# Editing a minibinder against ATP synthase subunit delta

The target is subunit delta of ATP synthase from Chloroflexota, part of the enzyme's stationary stalk.

Target sequence: MSTTARTYAQGLVQAALGGWLEQLTAVQRNLRRSSDLAALLNDPNALPTDRESAIGRLIPANTTTEVRRFVELLVRSGDLRLLDDVIRQVRTIVPSLDESSDVVVTSAHELSAQDRERLETNLRAQHGPEIRIRYEVDPELLGGLRIRAGDQITDHSVAARLEALRERLVG

The site is a largely helical surface where hydrophobic side chains, including the target's Val13, Leu17, Trp20, Phe70 and Leu82, lie among charged ones such as Arg6, Arg69, Asp79 and Asp85. A 63-residue minibinder meets it mainly with two helices.

Starting binder: SYKEERLAYLWAALFEDLLEATGVDKEMSYAVKEGFLDILRINGFTDENVERARKLMDDIINS

Predicted complex (target, then binder):
């Protein structure tokens, strides 16, 4: 498969998942707001009619068919507790909305100007050219970098994750 | 791990929903698959679980 076709496909994936991210986040919010709803939907012994009613309360009426079908799958397969992880995977490549476009980089030591420039180039490629980037130093950080993009916190303090970040920064 | 295996299965299910929503042809479906598999690799999934997802996605494309 050519590099051009793969780049086009990646753009398509990002655009489609971006639209679904808001819907999945609304479902996540509904679960977090109602422990009774979460308990019922995660109960393997719940009556089917109770489960169907709970699904109707979980999924907003304006949710597209594709997202509705996916959330229903999570419930039926007993994987609803993995919704947070699925959302996290979607967010690794989908830029957040404006209020989540601020990016805070925390490091154990002050970054050189050269390192900051390389990092900013990659962060703008990943999160969009108009993001605001702030730098903080926290000597108690256990090695590496911590990057917060909006509500998402990505911790690259473990060696394997730091190496993945370096690969993306060097490109 | 069992959690990572479940996530790979669910990721393939989301891939299927994306294909249905976009209506792309089979050749573009394979390109989209590579993008979905790359997300798993970026998130540190094992080669075994990436391969599980790939097989599920190939079955989806050819169904």
């Amino acid at each position: 498969m050519s590099t051009t076709a793969r780049t086009y496909a990646q753009g398509l994936v990002q655009a489609a998942l971006g639209g679904w991210l808001e819907q999945l986040t609304a479902v996540q919010r509904n679960l977090r707001r109602s422990s009774d709803l979460a308990a019922l939907l995660n109960d393997p012994n719940a009556l089917p009619t109770d489960r169907e009613s709970a699904i109707g309360r979980l999924i907003p009426a304006n949710t597209t068919t594709e997202v509705r079908r996916f959330v229903e799958l999570l419930v039926r397969s007993g994987d609803l507790r993995l919704l947070d992880d699925v959302i996290r995977q979607v967010r690794t490549i989908v830029p957040s909305l404006d209020e989540s476009s601020d990016v805070v980089v925390t490091s154990a030591h002050e970054l050189s100007a050269q390192d900051r420039e390389r990092l900013e180039t990659n962060l703008r490629a990943q999160h969009g050219p108009e993001i605001r980037i702030r730098y903080e130093v926290d000597p108690e950080l256990l090695g590496g970098l911590r990057i917060r993009a909006g509500d998402q916190i990505t911790d690259h303090s473990v060696a394997a994750r730091l190496e993945a970040l370096r690969e993306r920064l060097v490109g | 791990s069992y959690k990572e295996e479940r996530l790979a299965y669910l990721w393939a299910a989301l891939f299927e929903d994306l294909l249905e929503a976009t209506g792309v042809d089979k050749e573009m479906s394979y390109a989209v698959k590579e993008g979905f598999l790359d997300i798993l690799r970026i998130n540190g999934f094992t080669d075994e679980n990436v391969e599980r997802a790939r097989k599920l996605m190939d079955d989806i494309i050819n169904s």

All structures and binding changes here are computed predictions, not observations. Each candidate edits the binder and is compared with the reference, the best design so far.

## Leu7Ile

In the binder's first helix, Leu7 rests against target Leu82 and Asp85. If Leu7Ile is introduced, binding is predicted to weaken sharply. The model cannot place this candidate with confidence. Isoleucine is equally hydrophobic but branches next to the backbone, so shape probably matters here.

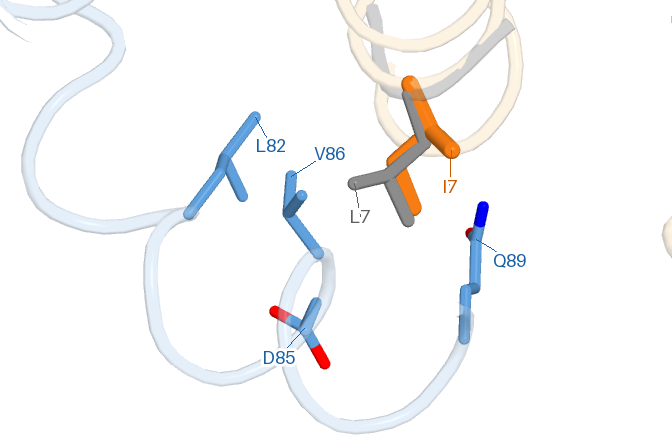
Leu7Ile overlaid on the reference pose near target Leu82 and Asp85, with the old side chain gray, the new one orange and target residues blue. In every panel, a dashed line is a polar contact in that particular model; some don't hold up in repeat predictions, and the text doesn't count them.

## Leu14Glu and Val24Ala

The binder's Leu14, in the first helix, sits against target Leu17, Trp20 and Phe70, while Val24, in a loop, grazes target Leu12. In terms of predicted binding, the pair makes the binder far inferior to the reference. No reliable pose emerges. Burying a charge among aromatic rings is the likelier cause, though the edits are not separated.

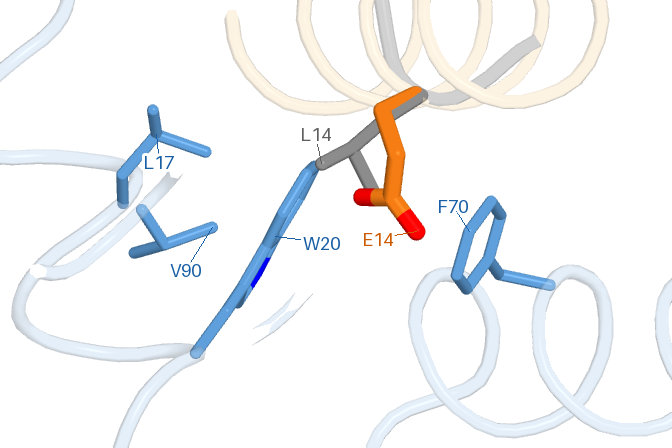
Leu14Glu overlaid on the reference pose, with target Leu17, Trp20 and Phe70.

## Ala13Val and Tyr30Leu

Ala13, in the binder's first helix, only brushes target Phe70 and Leu73. Tyr30, in the second, is just within reach of target Met1. Against the target, this candidate performs better than the reference in the model, and both edits carry forward.

The new valine packs against target Phe70 and Leu73, Leu30 stays marginal, and binder Leu18 picks up target Val13. Added hydrophobic contact could explain the gain, but this comparison credits neither edit alone.

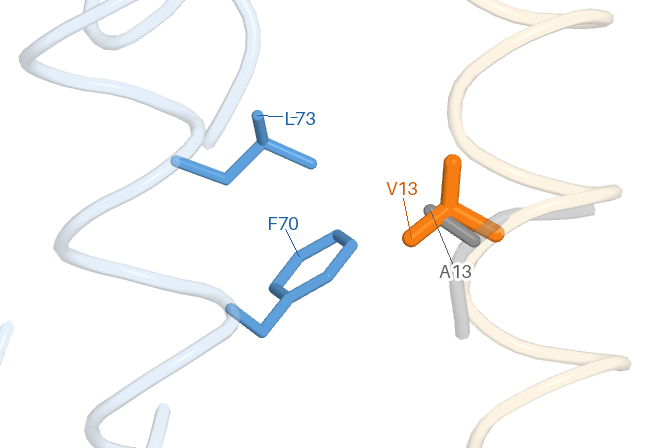
Ala13Val beside target Phe70 and Leu73.

## Ala21Trp

Late in the binder's first helix, Ala21 lies against target Trp20 and Glu66. In silico, Ala21Trp should lower affinity substantially. The tryptophan keeps both partners and also reaches target Ala16, so the contacts do not explain the loss. Its large ring may crowd a spot suited to a methyl group.

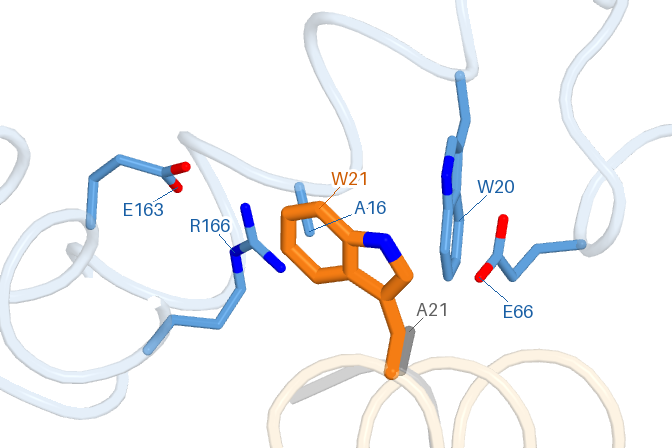
Ala21Trp with target Ala16, Trp20 and Glu66.

## Val13Ala

This edit restores alanine where binder Val13 packs against target Phe70 and Leu73. With Val13Ala introduced, the computed affinity rises, making this the reference.

Ala13 again only skims those residues. Binder Leu10 gains target Leu73, and binder Phe45 loses target Gln89. Valine's extra contact is apparently dispensable, and alanine favors a helix more. Only Tyr30Leu now differs from the start, so it earns the credit for the net gain, although its faint contact does not show why.

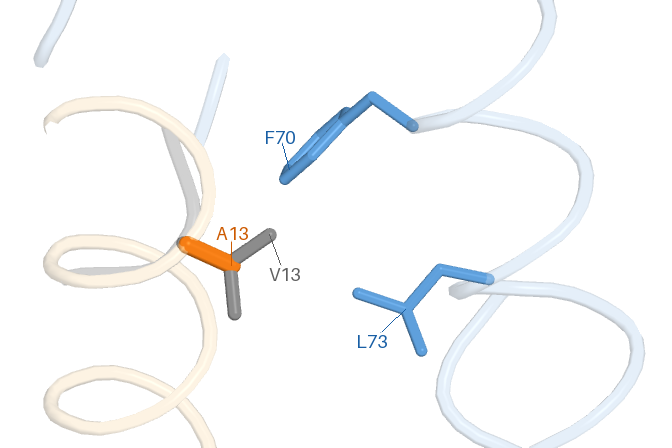
Val13Ala near target Phe70 and Leu73, with the previous binder overlaid on the new pose.

## Leu10Ser and Ile39Tyr

In the first helix, binder Leu10 nestles among target Phe70, Leu73, Leu74, Asp79 and Leu82. In the second, Ile39 meets target Gln89, Thr92 and Ile93. If both edits are made, binding is expected to weaken greatly. The binder's placement becomes uncertain. Serine removes hydrophobic bulk and tyrosine may overfill its space, so either could contribute.

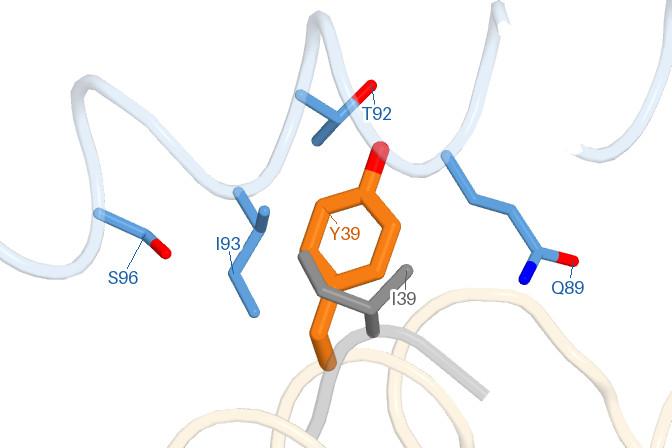
Ile39Tyr overlaid on the reference pose, with target Gln89, Thr92 and Ile93.

## Leu10His and Leu14Phe

These binder leucines sit one helical turn apart and share target Phe70, with Leu10 also reaching target Leu74 and Leu82, and Leu14 target Trp20. For modelled binding, the edits leave the candidate well below the reference. It has no dependable pose. Rigid rings may fit poorly where leucines did, but the blame cannot be divided.

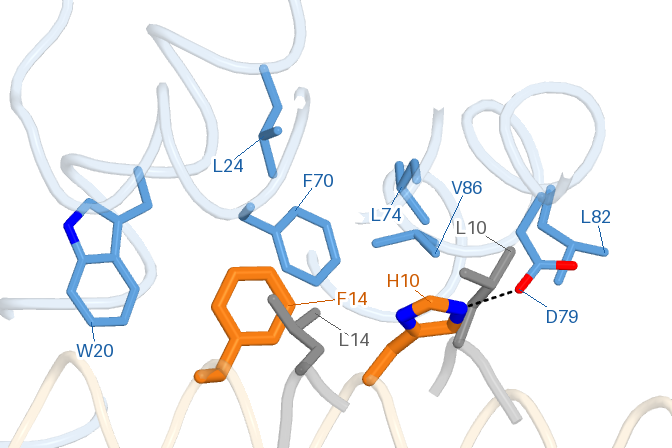
Leu10His and Leu14Phe among target Trp20, Phe70, Leu74 and Leu82.

## Leu18Asn

Leu18, in the binder's first helix, covers target Val13, Leu17 and Trp20. The Leu18Asn candidate performs far worse than the reference in the prediction, with no trustworthy pose. Asparagine is close to leucine in size, but its amide needs hydrogen-bond partners that this oily patch probably cannot supply.

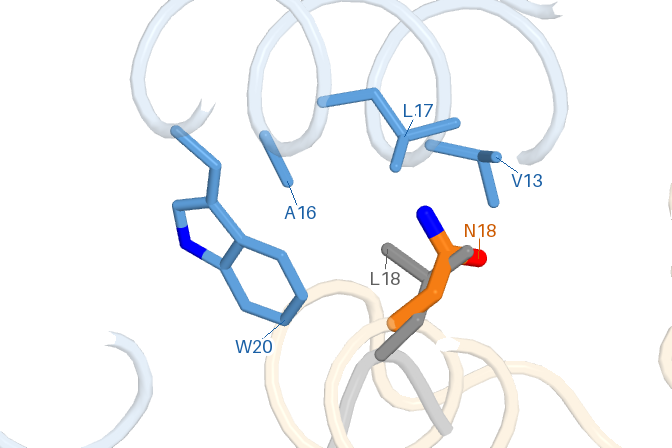
Leu18Asn overlaid on the reference pose, with target Val13, Leu17 and Trp20.

## Leu14Ser and Leu40Phe

Binder Leu14 leans on target Trp20 and Phe70, while Leu40, in the second helix, scarcely reaches target Gln89. In silico, these edits should lower affinity steeply. The model settles on no clear arrangement. Serine would leave the aromatic patch poorly covered, and phenylalanine could disturb the binder's own packing.

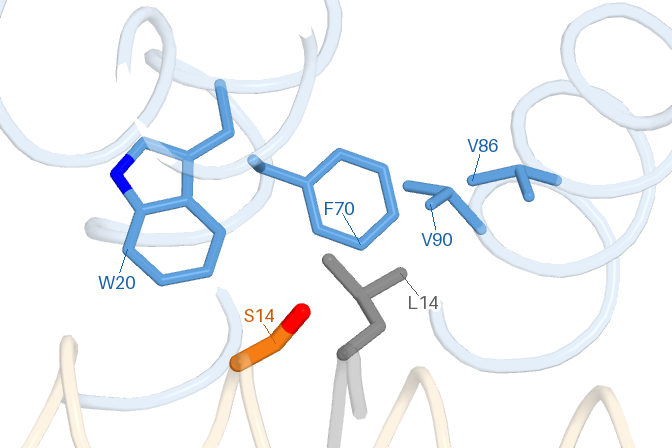
Leu14Ser near target Trp20 and Phe70.

## Arg6Leu and Phe36Met

The binder's Arg6, in the first helix, forms a salt bridge with target Asp79. Its Phe36, in the second, contacts target Ile93. With both edits introduced, predicted affinity falls a long way, and the pose is unresolved. Leucine cannot pair with aspartate, and methionine trades a ring for a flexible chain. Either might be costly.

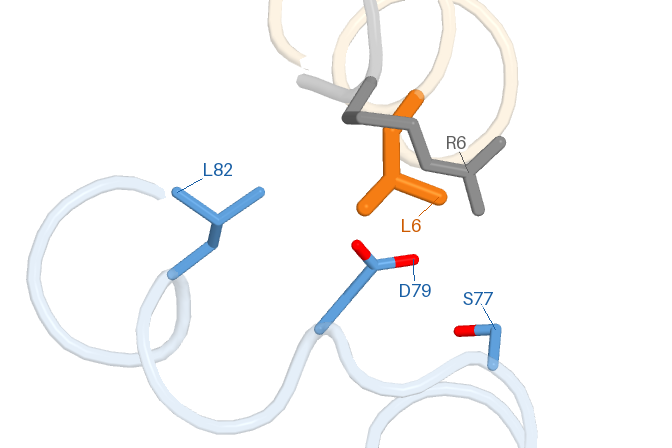
Arg6Leu overlaid on the reference pose, near target Ser77, Asp79 and Leu82.

## Leu7Gly and Leu40Ile

Here binder Leu7 lies against target Asp85, and Leu40 grazes target Gln89. If these edits are introduced, modelled binding weakens drastically. No convincing complex results. Glycine removes the side chain and tends to loosen a helix, which fits the earlier sensitivity of position 7, though Leu40Ile may share responsibility.

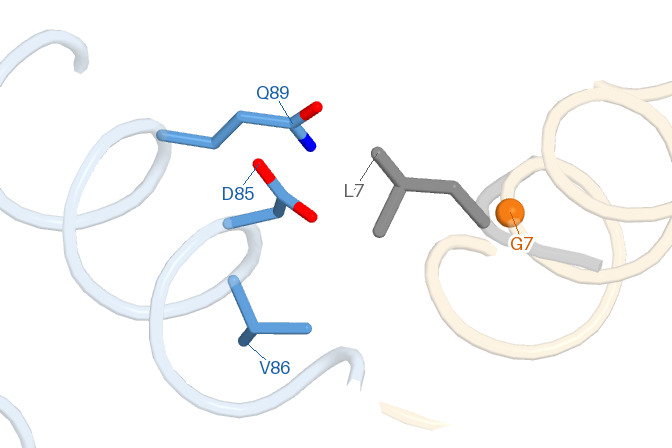
Leu7Gly overlaid on the reference pose, with target Asp85, Val86 and Gln89.

## Glu27Leu

In this reference, Glu27 of the binder's second helix makes a salt bridge with target Arg6. In predicted binding, Glu27Leu makes the binder much inferior.

Leucine finds no lasting partner on the target. Binder Phe45 regains target Gln89, but binder Leu10, Thr22 and Met28 lose target Leu73, Val13 and Gln10, respectively. The charge pair may help seat this pose.

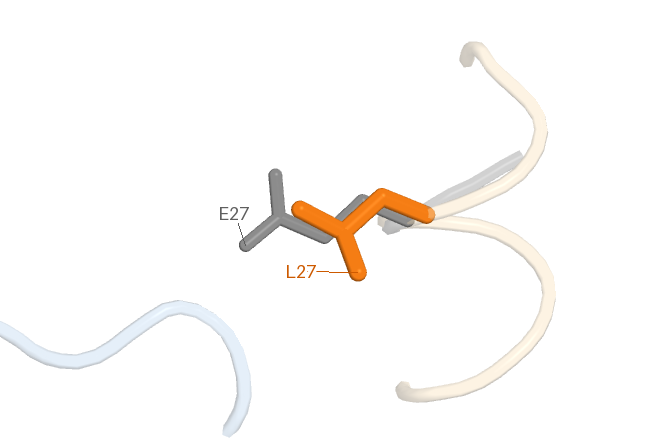
Glu27Leu with the previous binder overlaid on the new pose and no target residue close enough to draw.

## Leu14Val and Ala31His

Binder Leu14 contacts target Trp20 and Phe70, and Ala31, in the second helix, lightly touches target Arg6. Against the target, this candidate is computed to perform far worse than the reference.

Val14 keeps both aromatic partners, and His31 meets target Ser2, Ala5 and Arg6. The pose shifts: binder Trp11 trades target Ile93 for Leu17 and a hydrogen bond to Gln89, while binder Leu18 loses target Leu17. A shorter valine or bulkier histidine may impair the fit, but the contacts give no clear answer.

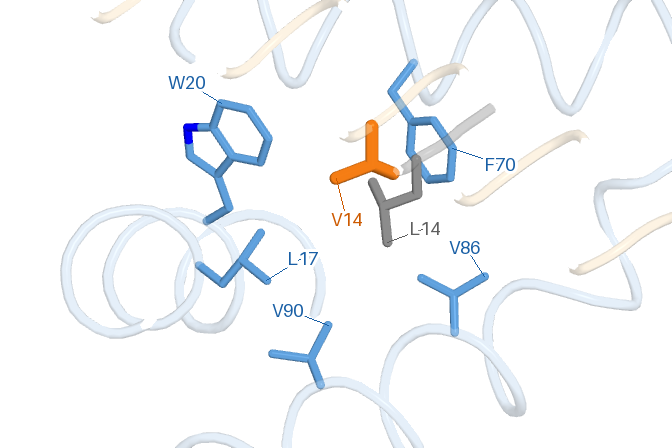
Leu14Val with target Leu17, Trp20 and Phe70.

## Asp25Phe and Ala31His

The binder's loop residue Asp25 and helical Ala31 only skim target Met1 and Arg6, respectively. In silico, the pair should lower affinity considerably. The model cannot position the binder reliably. Both candidates with His31 fare badly, suggesting limited room there, but exposing phenylalanine on a loop could also hurt.

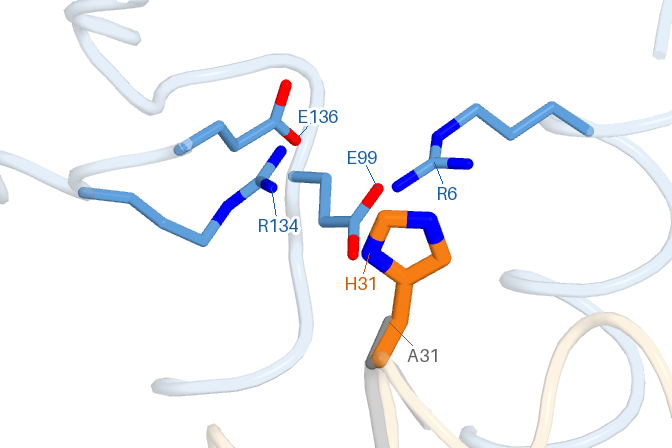
Ala31His overlaid on the reference pose near target Arg6.

## Leu14Glu and Glu20Asp

Binder Leu14 sits on target Trp20 and Phe70, and Glu20, farther along the helix, pairs with target Arg69. With these edits introduced, expected affinity drops sharply and the pose is again uncertain. The shorter aspartate might strain the salt bridge, but a charge on the aromatic patch remains the stronger suspect.

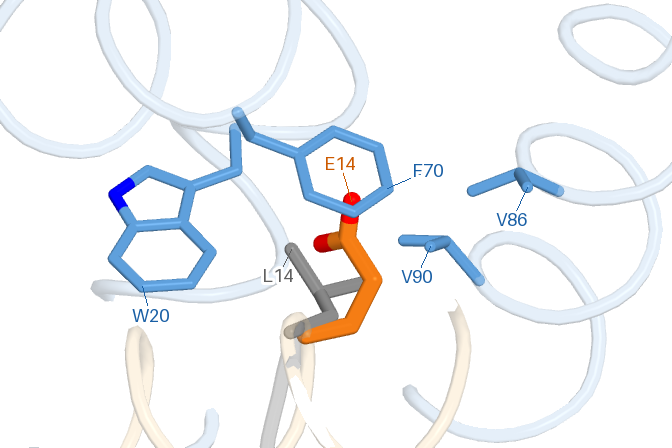
Leu14Glu overlaid on the reference pose, with target Trp20, Phe70, Val86 and Val90.

## Leu10Phe

Binder Leu10 occupies the space lined by target Phe70, Leu73, Leu74, Asp79 and Leu82. If Leu10Phe is introduced, binding is predicted to weaken severely. No credible pose is found. Since phenylalanine is also hydrophobic, the trouble is probably its size and flat shape.

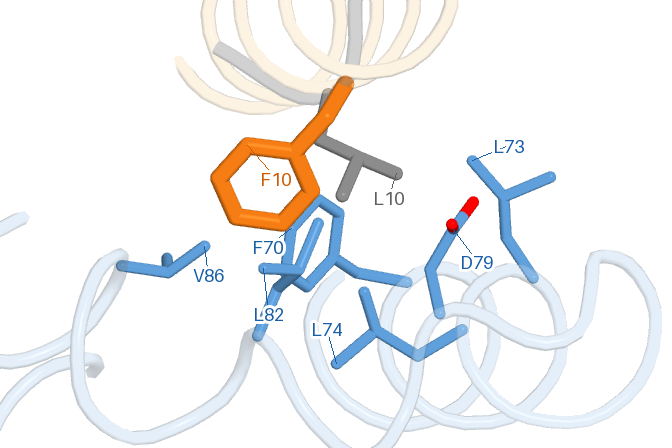
Leu10Phe overlaid on the reference pose among target Phe70, Leu73, Leu74 and Leu82.

## Asp17Leu and Gly35Val

Asp17, in the binder's first helix, touches target Trp20 and forms a salt bridge with target Arg69. Gly35, in the second, hardly reaches target Ile93 and Leu97. In terms of predicted binding, the pair makes the binder superior to the reference, and both edits carry forward.

The new leucine gives up the salt bridge but packs against target Trp20, Glu66, Arg69 and Phe70. The pose shifts, with Val35 against target Arg6, Ala9, Gln10 and Val13. Binder Trp11 gains target Leu17 and a hydrogen bond to Gln89, while some packing is lost and binder Lys3 nears the like-charged target Arg88. Fuller hydrophobic coverage plausibly outweighs these costs, though neither edit is tested alone.

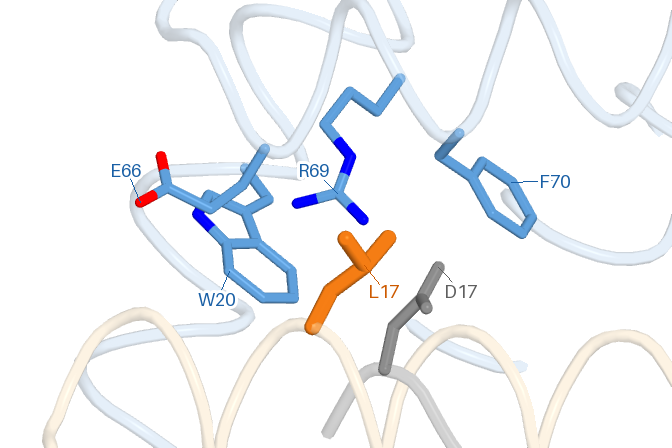
Asp17Leu with target Trp20, Glu66, Arg69 and Phe70.

## Leu10Ser and Leu30Ala

Binder Leu10 now contacts target Phe70, Leu74, Asp79 and Leu82, while Leu30 brushes target Met1. This candidate performs on par with the reference in the model, so the reference stays.

Ser10 keeps only target Phe70, and Ala30 has no stable target contact. Binder Ala13 packs onto target Phe70, and binder Lys3 leaves target Arg88. The earlier loss involving Leu10Ser may therefore owe much to Ile39Tyr, or the newer reference may tolerate a gap better.

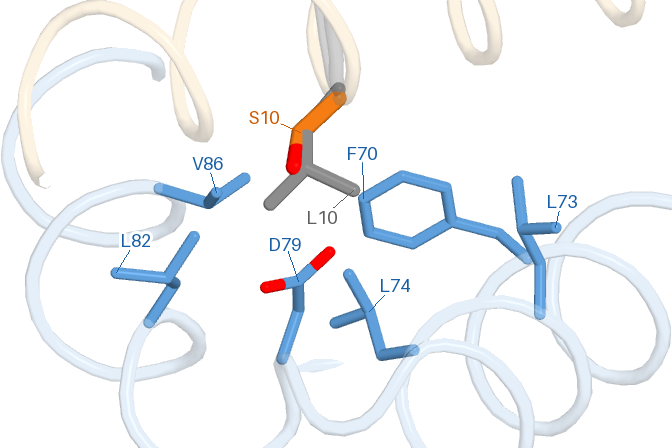
Leu10Ser among target Phe70, Leu74, Asp79 and Leu82.

## Met28Glu

Met28, in the binder's second helix, rests on target Tyr8 and Ala9. In silico, Met28Glu should leave affinity about the same, and it is not kept. Glutamate only grazes target Tyr8, and binder Ala31 loses target Ala5. This position probably lies at the rim, where a charge can stay in water.

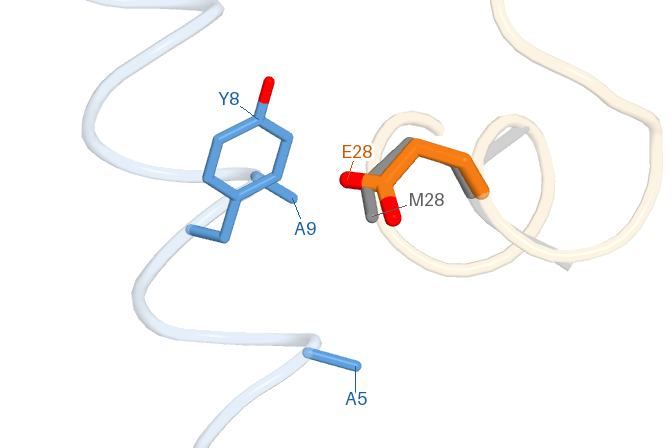
Met28Glu near target Ala5, Tyr8 and Ala9.

## The best design and what the target wants

The best design carries Asp17Leu, Tyr30Leu and Gly35Val. It has a confidently modelled interface and is predicted to bind far better than the start.

Final binder: SYKEERLAYLWAALFELLLEATGVDKEMSLAVKEVFLDILRINGFTDENVERARKLMDDIINS

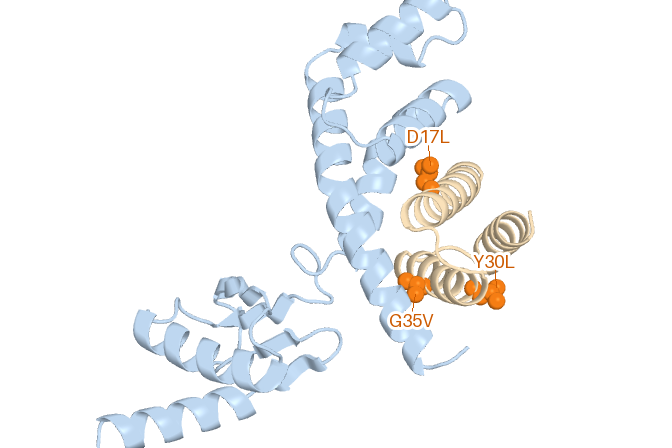
The final complex, with the target pale blue, the binder pale orange and side chains that differ from the start as orange spheres.

The predictions favor an aliphatic face on the binder's first helix: leucines at 14, 17 and 18 around target Trp20, and Leu7 by target Leu82. Binder Trp11 adds packing and a hydrogen bond to target Gln89. On the second helix, binder Val35 covers target Ala9 and Val13, Ile39 meets target Ile93, and position 30 does better with leucine than tyrosine. Salt bridges border this core, joining binder Lys3, Arg6, Glu20 and Asp38 to target Asp85, Asp79, Arg69 and Arg6, respectively.

Alanine is favored at binder positions 13 and 21, and tentatively at 31. Position 10 tolerates serine in one setting but appears to resist rings, while 28 accepts a charge. The predictions argue against isoleucine at 7, a polar group at 18, and replacing Glu27 with leucine where it pairs with target Arg6. Every candidate that replaces binder Leu14 also fares much worse, though always alongside a second edit.